The target is a thioredoxin domain-containing protein from Bacilli.

Target sequence: MKSIVVYGAKWCSYCKKLENWLVDNEHNYEFKDIDNEVNNQELNTYDAHGIPFIIIKDNDTKHTIEGFNPEQIKNVINS

Starting nanobody, numbered sequentially along the chain: QVQLQESGGGLVQAGESLRLSCAASGGFSSLNILGWFRQAPGKEREFVASISAEDGTSYAMDFVKGRFTISRDNSKNTLYLQMNSLKPEDTAVYYCAALTGAMVSRKAEAYDYWGQGTQVTVSS

This is the structural model for those sequences.
């Protein structure tokens, strides 16, 4: 079973677009708002260049995706 | 190939206003985020503000919030930075930058295209 975590912000247009896409495609996810300092520090540990930043975990495997990239998300989920 | 050209910099007194412009030309149809950075002497380039090409949503850092407004004119492919209530600490070279990925970023290394910069000097 895959879990999806999205790091983003309420002011981020692509983060809103990603959340809408995940809802429309019936994917559950956890949203971590980087305006919360703990979440921002977690994001910094990944050396991400921007938001949304997506982590998809499947048991022992972790995939990371930068930005709004539905094709890459679909490829990870369907693998 | 995208080309960015800043203009509107100059010397002003504290409390005055300036409007910076950034004209975008070339094959820029995939630009998703446009932004302003600045670099004061002896300091690293710092993010100031950005605006989304898609829906016009903008973000500005707290140190300029309420004083600087980022905007764009799609018909002219031009990005603006309206700078009000200028302070001596706003003195810097201001850079226009563009990001092609579908993300928002405050990190310079995420931006794909850069202008040459325009000097803004605010005297007390």
């Amino acid at each position: 079973m895959k879990s999806i975590v999205v790091y983003g912000a309420k002011w981020c247009s692509y983060c809103k677009k990603l959340e809408n896409w995940l809802v429309d495609n019936e994917h559950n996810y956890e949203f971590k708002d980087i305006d919360n300092e703990v979440n921002n520090q977690e994001l910094n540990t990944y050396d991400a260049h921007g938001i949304p930043f997506i982590i998809i975990k499947d048991n022992d495997t972790k995939h990371t995706i930068e930005g709004f990239n539905p094709e890459q998300i679909k490829n990870v989920i369907n693998s | 190939q995208v080309q960015l050209q800043e203009s509107g910099g100059g010397l002003v007194q504290a409390g005055e206003s300036l409007r910076l412009s950034c004209a975008a030309s070339g094959g820029f149809s995939s630009l998703n985020i446009l932004g302003w950075f600045r670099q004061a002497p002896g300091k690293e380039r710092e993010f100031v503000a950005s605006i989304s090409a898609e829906d016009g949503t903008s973000y500005a850092m707290d140190f300029v919030k309420g004083r600087f407004t980022i905007s764009r004119d799609n018909s002219k492919n031009t990005l603006y930075l309206q700078m009000n209530s200028l302070k001596p600490e706003d003195t810097a070279v201001y850079y226009c930058a563009a990001l092609t990925g579908a993300m928002v970023s405050r990190k310079a290394e995420a931006y794909d295209y850069w202008g040459q910069g325009t000097q803004v000097t605010v005297s007390s």

All structures and changes in binding described here are predictions, not measurements.

## Design 1: position 52

With the starting nanobody as the parent, the first replacement is S to G at position 52, in CDR2. Predicted affinity holds level, so the parent stays. S52 only grazes the target's S13, and glycine makes no lasting contact. The binder's E54 also loses its salt bridge to target K17, at no apparent net cost.

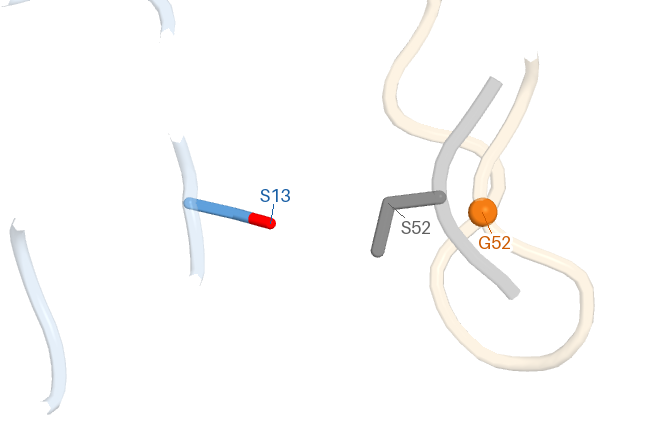
S to G at position 52 beside target S13, with the old side chain gray, the new one orange and target residues blue. These views use one predicted model apiece and draw its polar contacts as dashes; the text follows the consensus of the predictions, so the two can differ.

## Design 2: positions 32 and 102

N to D at position 32, in CDR1, comes with A to P at position 102, in CDR3. Computed binding is essentially unchanged, and neither is kept. D32 preserves the hydrogen bond and packing with target Y14. Like alanine, P102 rests against target Y14 and F68 and shares a backbone hydrogen bond with F68.

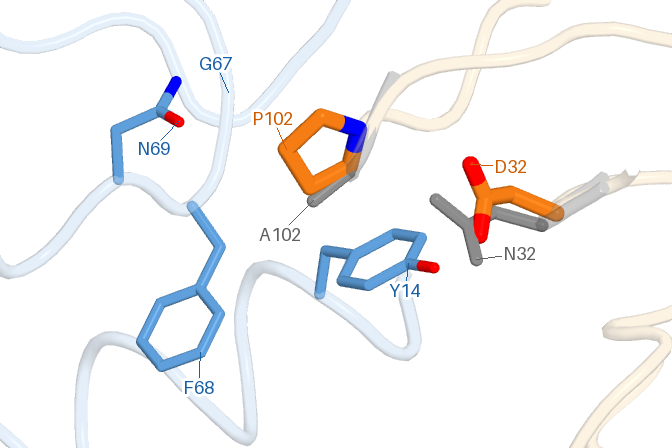
N to D at position 32 and A to P at position 102, with target Y14 and F68.

## Design 3: position 110

A to Q at position 110, in CDR3, weakens the modelled interaction and is dropped. Alanine only brushes target H49, whereas glutamine packs against it. The added contact does not explain the loss.

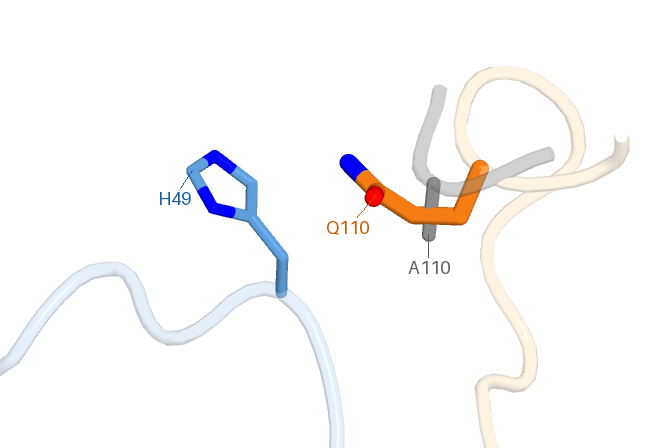
A to Q at position 110, with target H49.

## Design 4: positions 54 and 102

With E to D at position 54, in CDR2, and A to G at position 102, predicted affinity falls and the parent stands. D54 keeps the salt bridge to target K17 and adds packing and a hydrogen bond with Y14. G102 retains the backbone bond to target F68 but, lacking a side chain, no longer packs against Y14 or F68. That loss may outweigh the gains, though the two replacements cannot be separated.

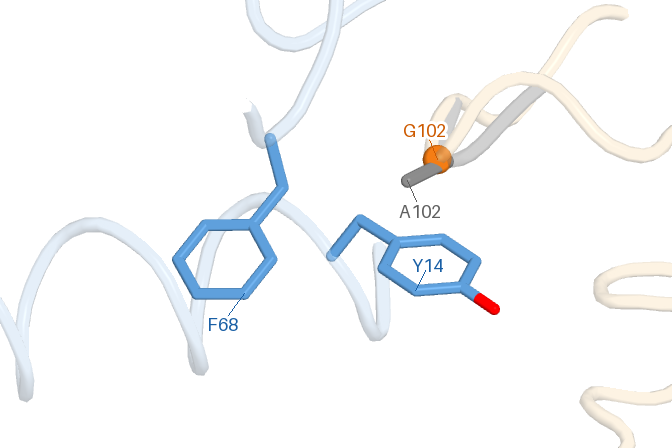
A to G at position 102, with target Y14 and F68.

## Design 5: position 59

Y to Q at position 59, in CDR2, leaves computed binding about where it was, and tyrosine stays. Both side chains lie against target W11, so this contact does not seem to require an aromatic ring.

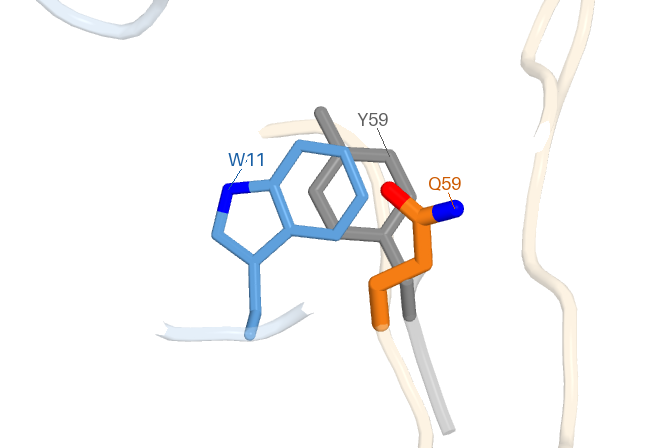
Y to Q at position 59, with target W11.

## Design 6: position 103

After M to V at position 103, in CDR3, the modelled interaction is about as strong as before, and the parent is retained. The shorter, branched valine leans on target E66, as methionine does.

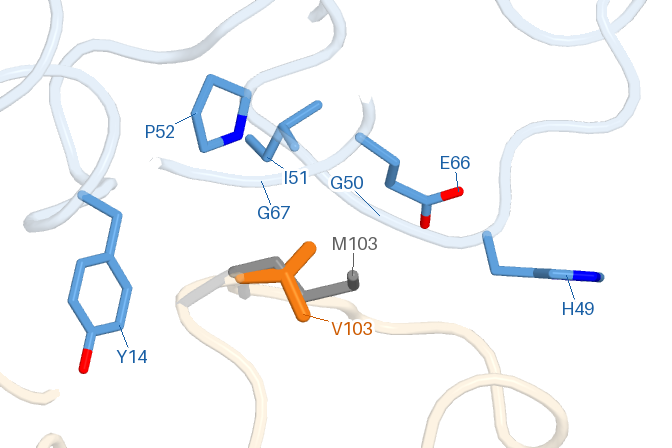
M to V at position 103, with target H49, G50, E66 and G67.

## Design 7: positions 104 and 105

This design combines V to G at position 104 and S to E at position 105, both in CDR3. Predicted affinity falls sharply, and both are discarded. In the parent, V104 packs against target W11 and C12 and pairs backbone to backbone with I51, while S105 hydrogen-bonds to the backbone of target H49. The variant cannot be placed reliably on the target. Removing a nonpolar anchor and adding a larger, charged neighbour could each disrupt this close fit.

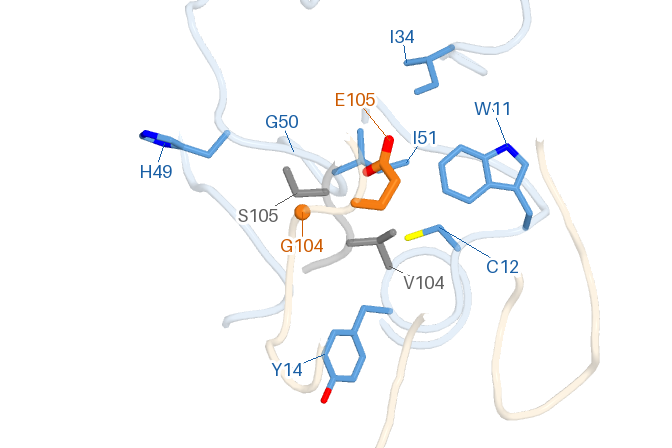
V to G at position 104 and S to E at position 105, with target W11, C12, H49 and I51.

## Design 8: positions 54 and 105

E to G at position 54 joins S to V at position 105. Computed binding goes down steeply, so the parent stays. No dependable bound arrangement emerges, but glycine cannot form the salt bridge to target K17, and valine has no hydroxyl to offer the backbone of target H49. Both designs that replace S105 fare badly, which hints at its importance without isolating it.

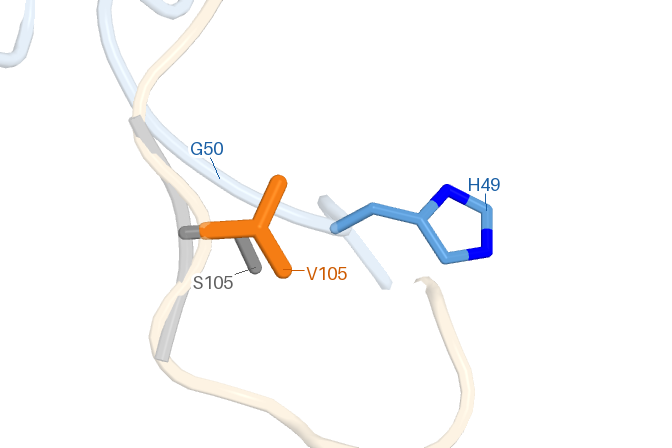
S to V at position 105, with target H49 and G50.

## Design 9: position 103

M to Y at position 103 makes the modelled interaction stronger, and this design becomes the parent. Where methionine meets target E66, tyrosine lies against H49, G50 and G67, although the binder's K107 stops packing against H49. Glycines leave the backbone exposed, and a flat ring plausibly covers that surface better than methionine or valine.

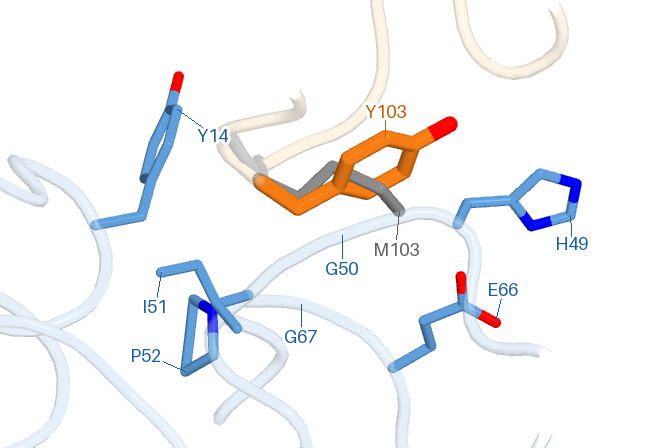
M to Y at position 103, with target H49, G50, E66 and G67.

## Design 10: position 54

With E to L at position 54, predicted affinity rises, giving a new parent. Leucine trades the salt bridge to target K17 for packing against S13, Y14 and K17. A tyrosine ring and a lysine's hydrocarbon stem offer nonpolar surface, which probably suits leucine.

Other binder residues may contribute: S52 gains a hydrogen bond to target S13, D55 a salt bridge to target K16, and R106 contact with target W11. Meanwhile Y103 loses contact with target G67.

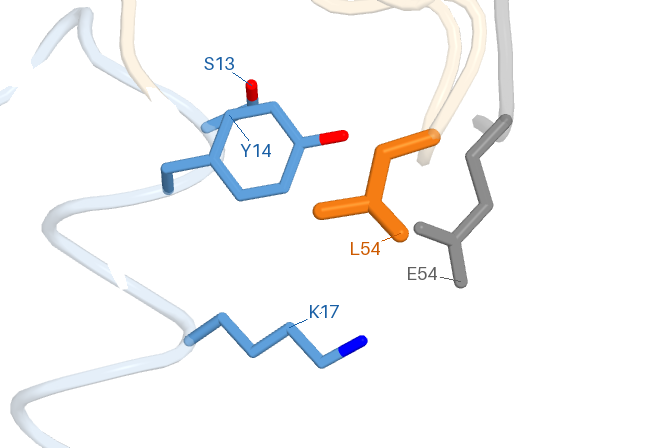
E to L at position 54, with target S13, Y14 and K17.

## Design 11: position 54

L to P at position 54 sends computed binding far down, and leucine is retained. Packing against target S13, Y14 and K17 shrinks to a glancing touch on Y14, and the binder's D55 loses its bridge to target K16. Proline has less reach, and its constrained backbone may also distort CDR2.

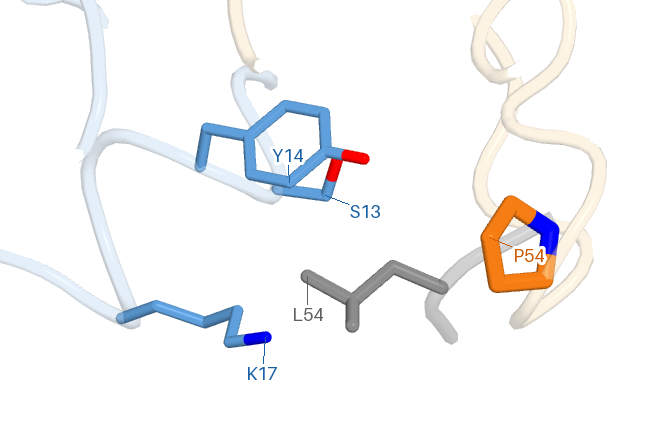
L to P at position 54, with target S13, Y14 and K17.

## Design 12: positions 57 and 102

T to S at position 57, in CDR2, accompanies A to E at position 102. The modelled interaction gets stronger, and both enter the parent. S57 gives up threonine's hydrogen bond to target K16 and only skims the surface. E102 keeps alanine's packing against target Y14 and F68 and the backbone bond to F68. These contacts do not explain the gain; attraction between glutamate and the nearby target K17 is one possibility, but neither replacement is tested alone.

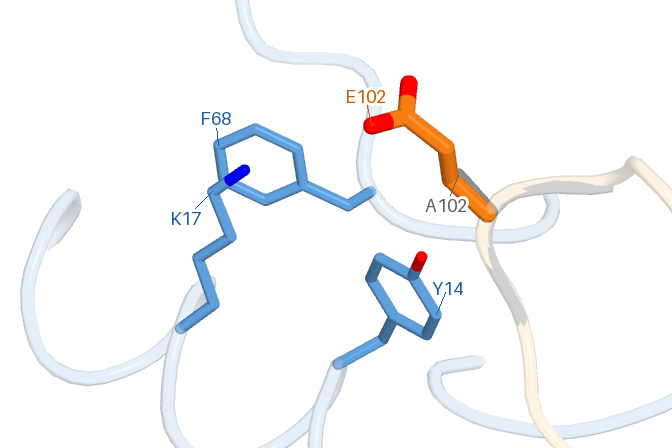
A to E at position 102, with target Y14, K17 and F68.

## Design 13: positions 57 and 101

With S to Y at position 57 and G to D at position 101, in CDR3, predicted affinity falls a long way, and neither is kept. Y57 now packs against target W11, while D101, like glycine, hardly reaches target Y14. The binder's D55 exchanges its packing on target S13 for a hydrogen bond and loses its bridge to K16. That shift, or strain from replacing a flexible glycine, could be responsible.

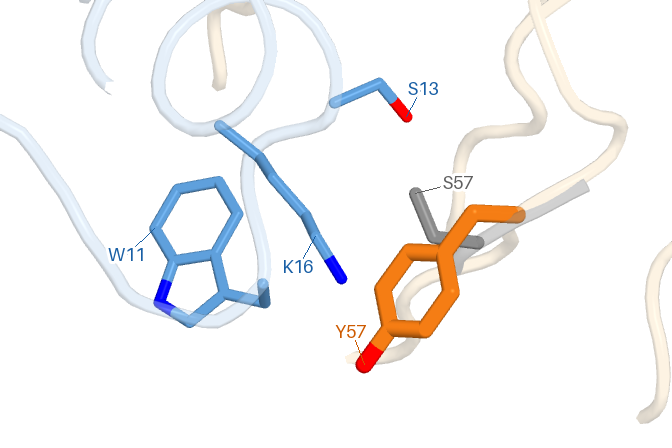
S to Y at position 57, with target W11, S13 and K16.

## Design 14: position 55

On changing D to N at position 55, computed binding goes down, so aspartate stays. Asparagine is similar in size and still sits against target S13, but it cannot form the salt bridge to K16. The comparison suggests that the charge itself matters.

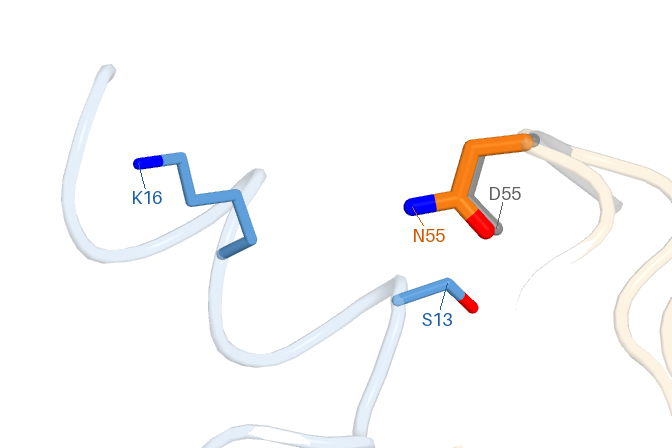
D to N at position 55, with target S13 and K16.

## Design 15: positions 33 and 102

I to N at position 33, in CDR1, is paired with E to Y at position 102. The modelled interaction gets much weaker, and the parent stands. I33 packs against target Y14, whereas the polar N33 finds no stable contact. Y102 preserves glutamate's contacts with target Y14 and F68. Lost nonpolar packing is a plausible cause, though the change in charge and bulk at 102 may contribute.

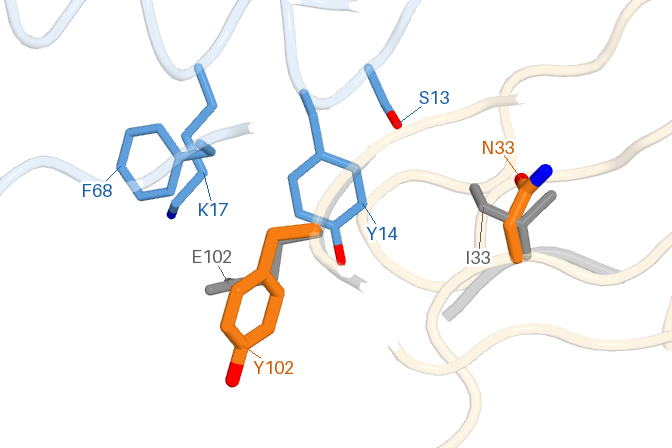
I to N at position 33 and E to Y at position 102, with target Y14, K17 and F68.

## Design 16: positions 32 and 33

Here the replacements are N to M at position 32 and I to M at position 33. Predicted affinity falls heavily, and both are dropped. Both methionines still pack against target Y14, but residue 32 now hydrogen-bonds to it through the backbone. Long, flexible side chains may fit the ring less well, although the contacts, which include a new bridge from binder E102 to target K17, hardly explain so large a loss.

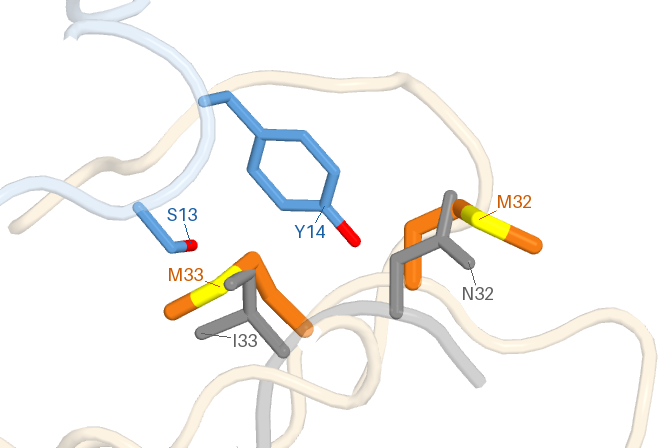
N to M at position 32 and I to M at position 33, with target S13 and Y14.

## Design 17: position 54

L to E at position 54 restores the starting residue, and computed binding goes down. Glutamate regains the salt bridge to target K17 but gives up packing against S13 and Y14. Leucine stays, its broader packing apparently worth more here than a charge pair.

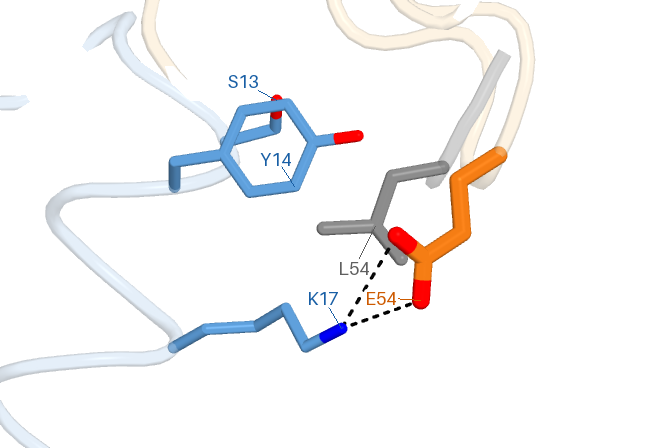
L to E at position 54, with target S13, Y14 and K17.

## Design 18: position 59

Y to R at position 59 weakens the modelled interaction and is not kept. Arginine maintains contact with target W11 and adds a salt bridge to target D35. The bridge may fail to repay the cost of ordering a long side chain and stripping water from the charges.

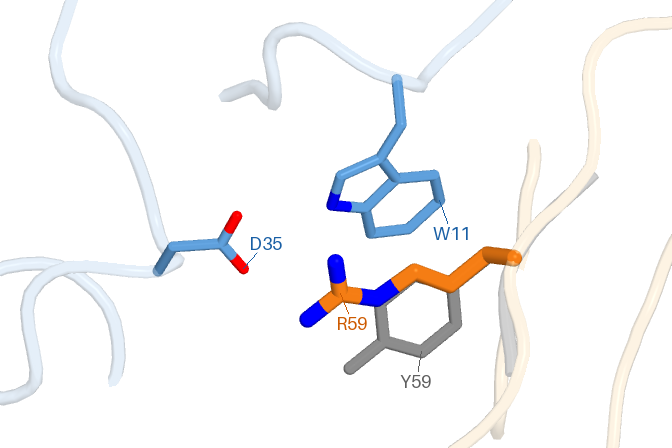
Y to R at position 59, with target W11 and D35.

## Design 19: position 59

With Y to L at position 59, predicted affinity falls, and tyrosine remains. Leucine still packs against target W11, and binder E102 gains a bridge to target K17, so the contacts leave the loss unexplained. Since glutamine is tolerated in an earlier parent, hydrophobicity alone seems a poor guide here.

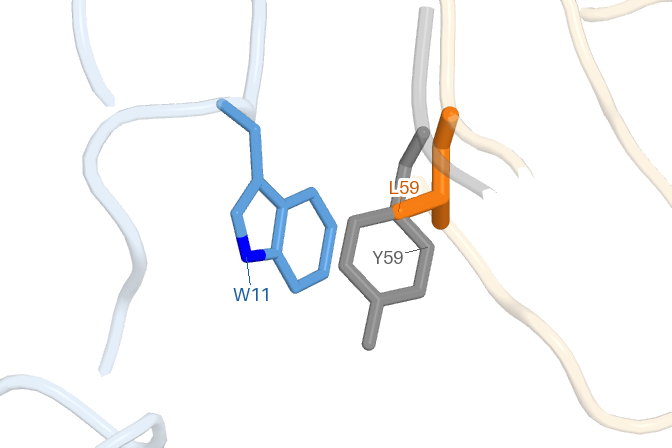
Y to L at position 59, with target W11.

## What the target wants

The best overall is design 12, with predicted affinity far above the start. It carries E to L at position 54, T to S at position 57, A to E at position 102 and M to Y at position 103.

Final sequence: QVQLQESGGGLVQAGESLRLSCAASGGFSSLNILGWFRQAPGKEREFVASISALDGSSYAMDFVKGRFTISRDNSKNTLYLQMNSLKPEDTAVYYCAALTGEYVSRKAEAYDYWGQGTQVTVSS

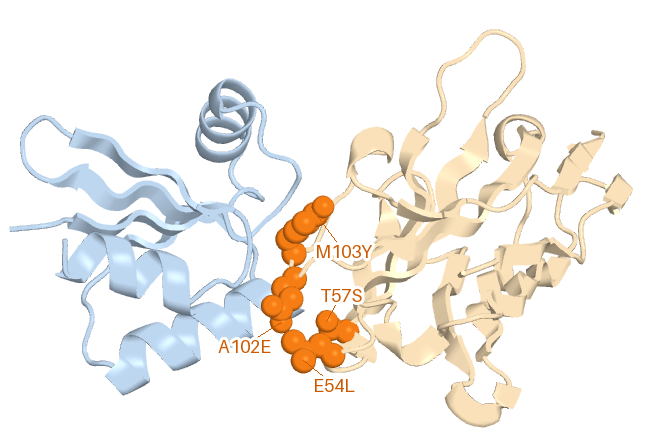
The final complex, with the target pale blue, the binder pale orange and side chains that differ from the start as orange spheres.

The predictions favor a binder that surrounds target Y14 with N32, I33, L54 and a side chain at 102. In CDR2, they prefer nonpolar leucine at 54, a negative charge at 55 facing target K16, and tyrosine, or possibly glutamine, at 59 against target W11. In CDR3, they favor an aromatic ring at 103 beside target H49. They also support keeping nonpolar V104 against target W11 and C12, the small hydroxyl of S105, and the pairing of S57 with E102, although this evidence, like that for 32 and 33, comes from double replacements.

The predictions argue against proline or glutamate at 54, asparagine at 55, arginine or leucine at 59, and glutamine at 110. They also discourage the tested pairs that strip packing from 33, 102 or 104, put methionines at 32 and 33, or enlarge 57 and 101. On this surface, an extra contact or salt bridge does not by itself ensure higher computed affinity.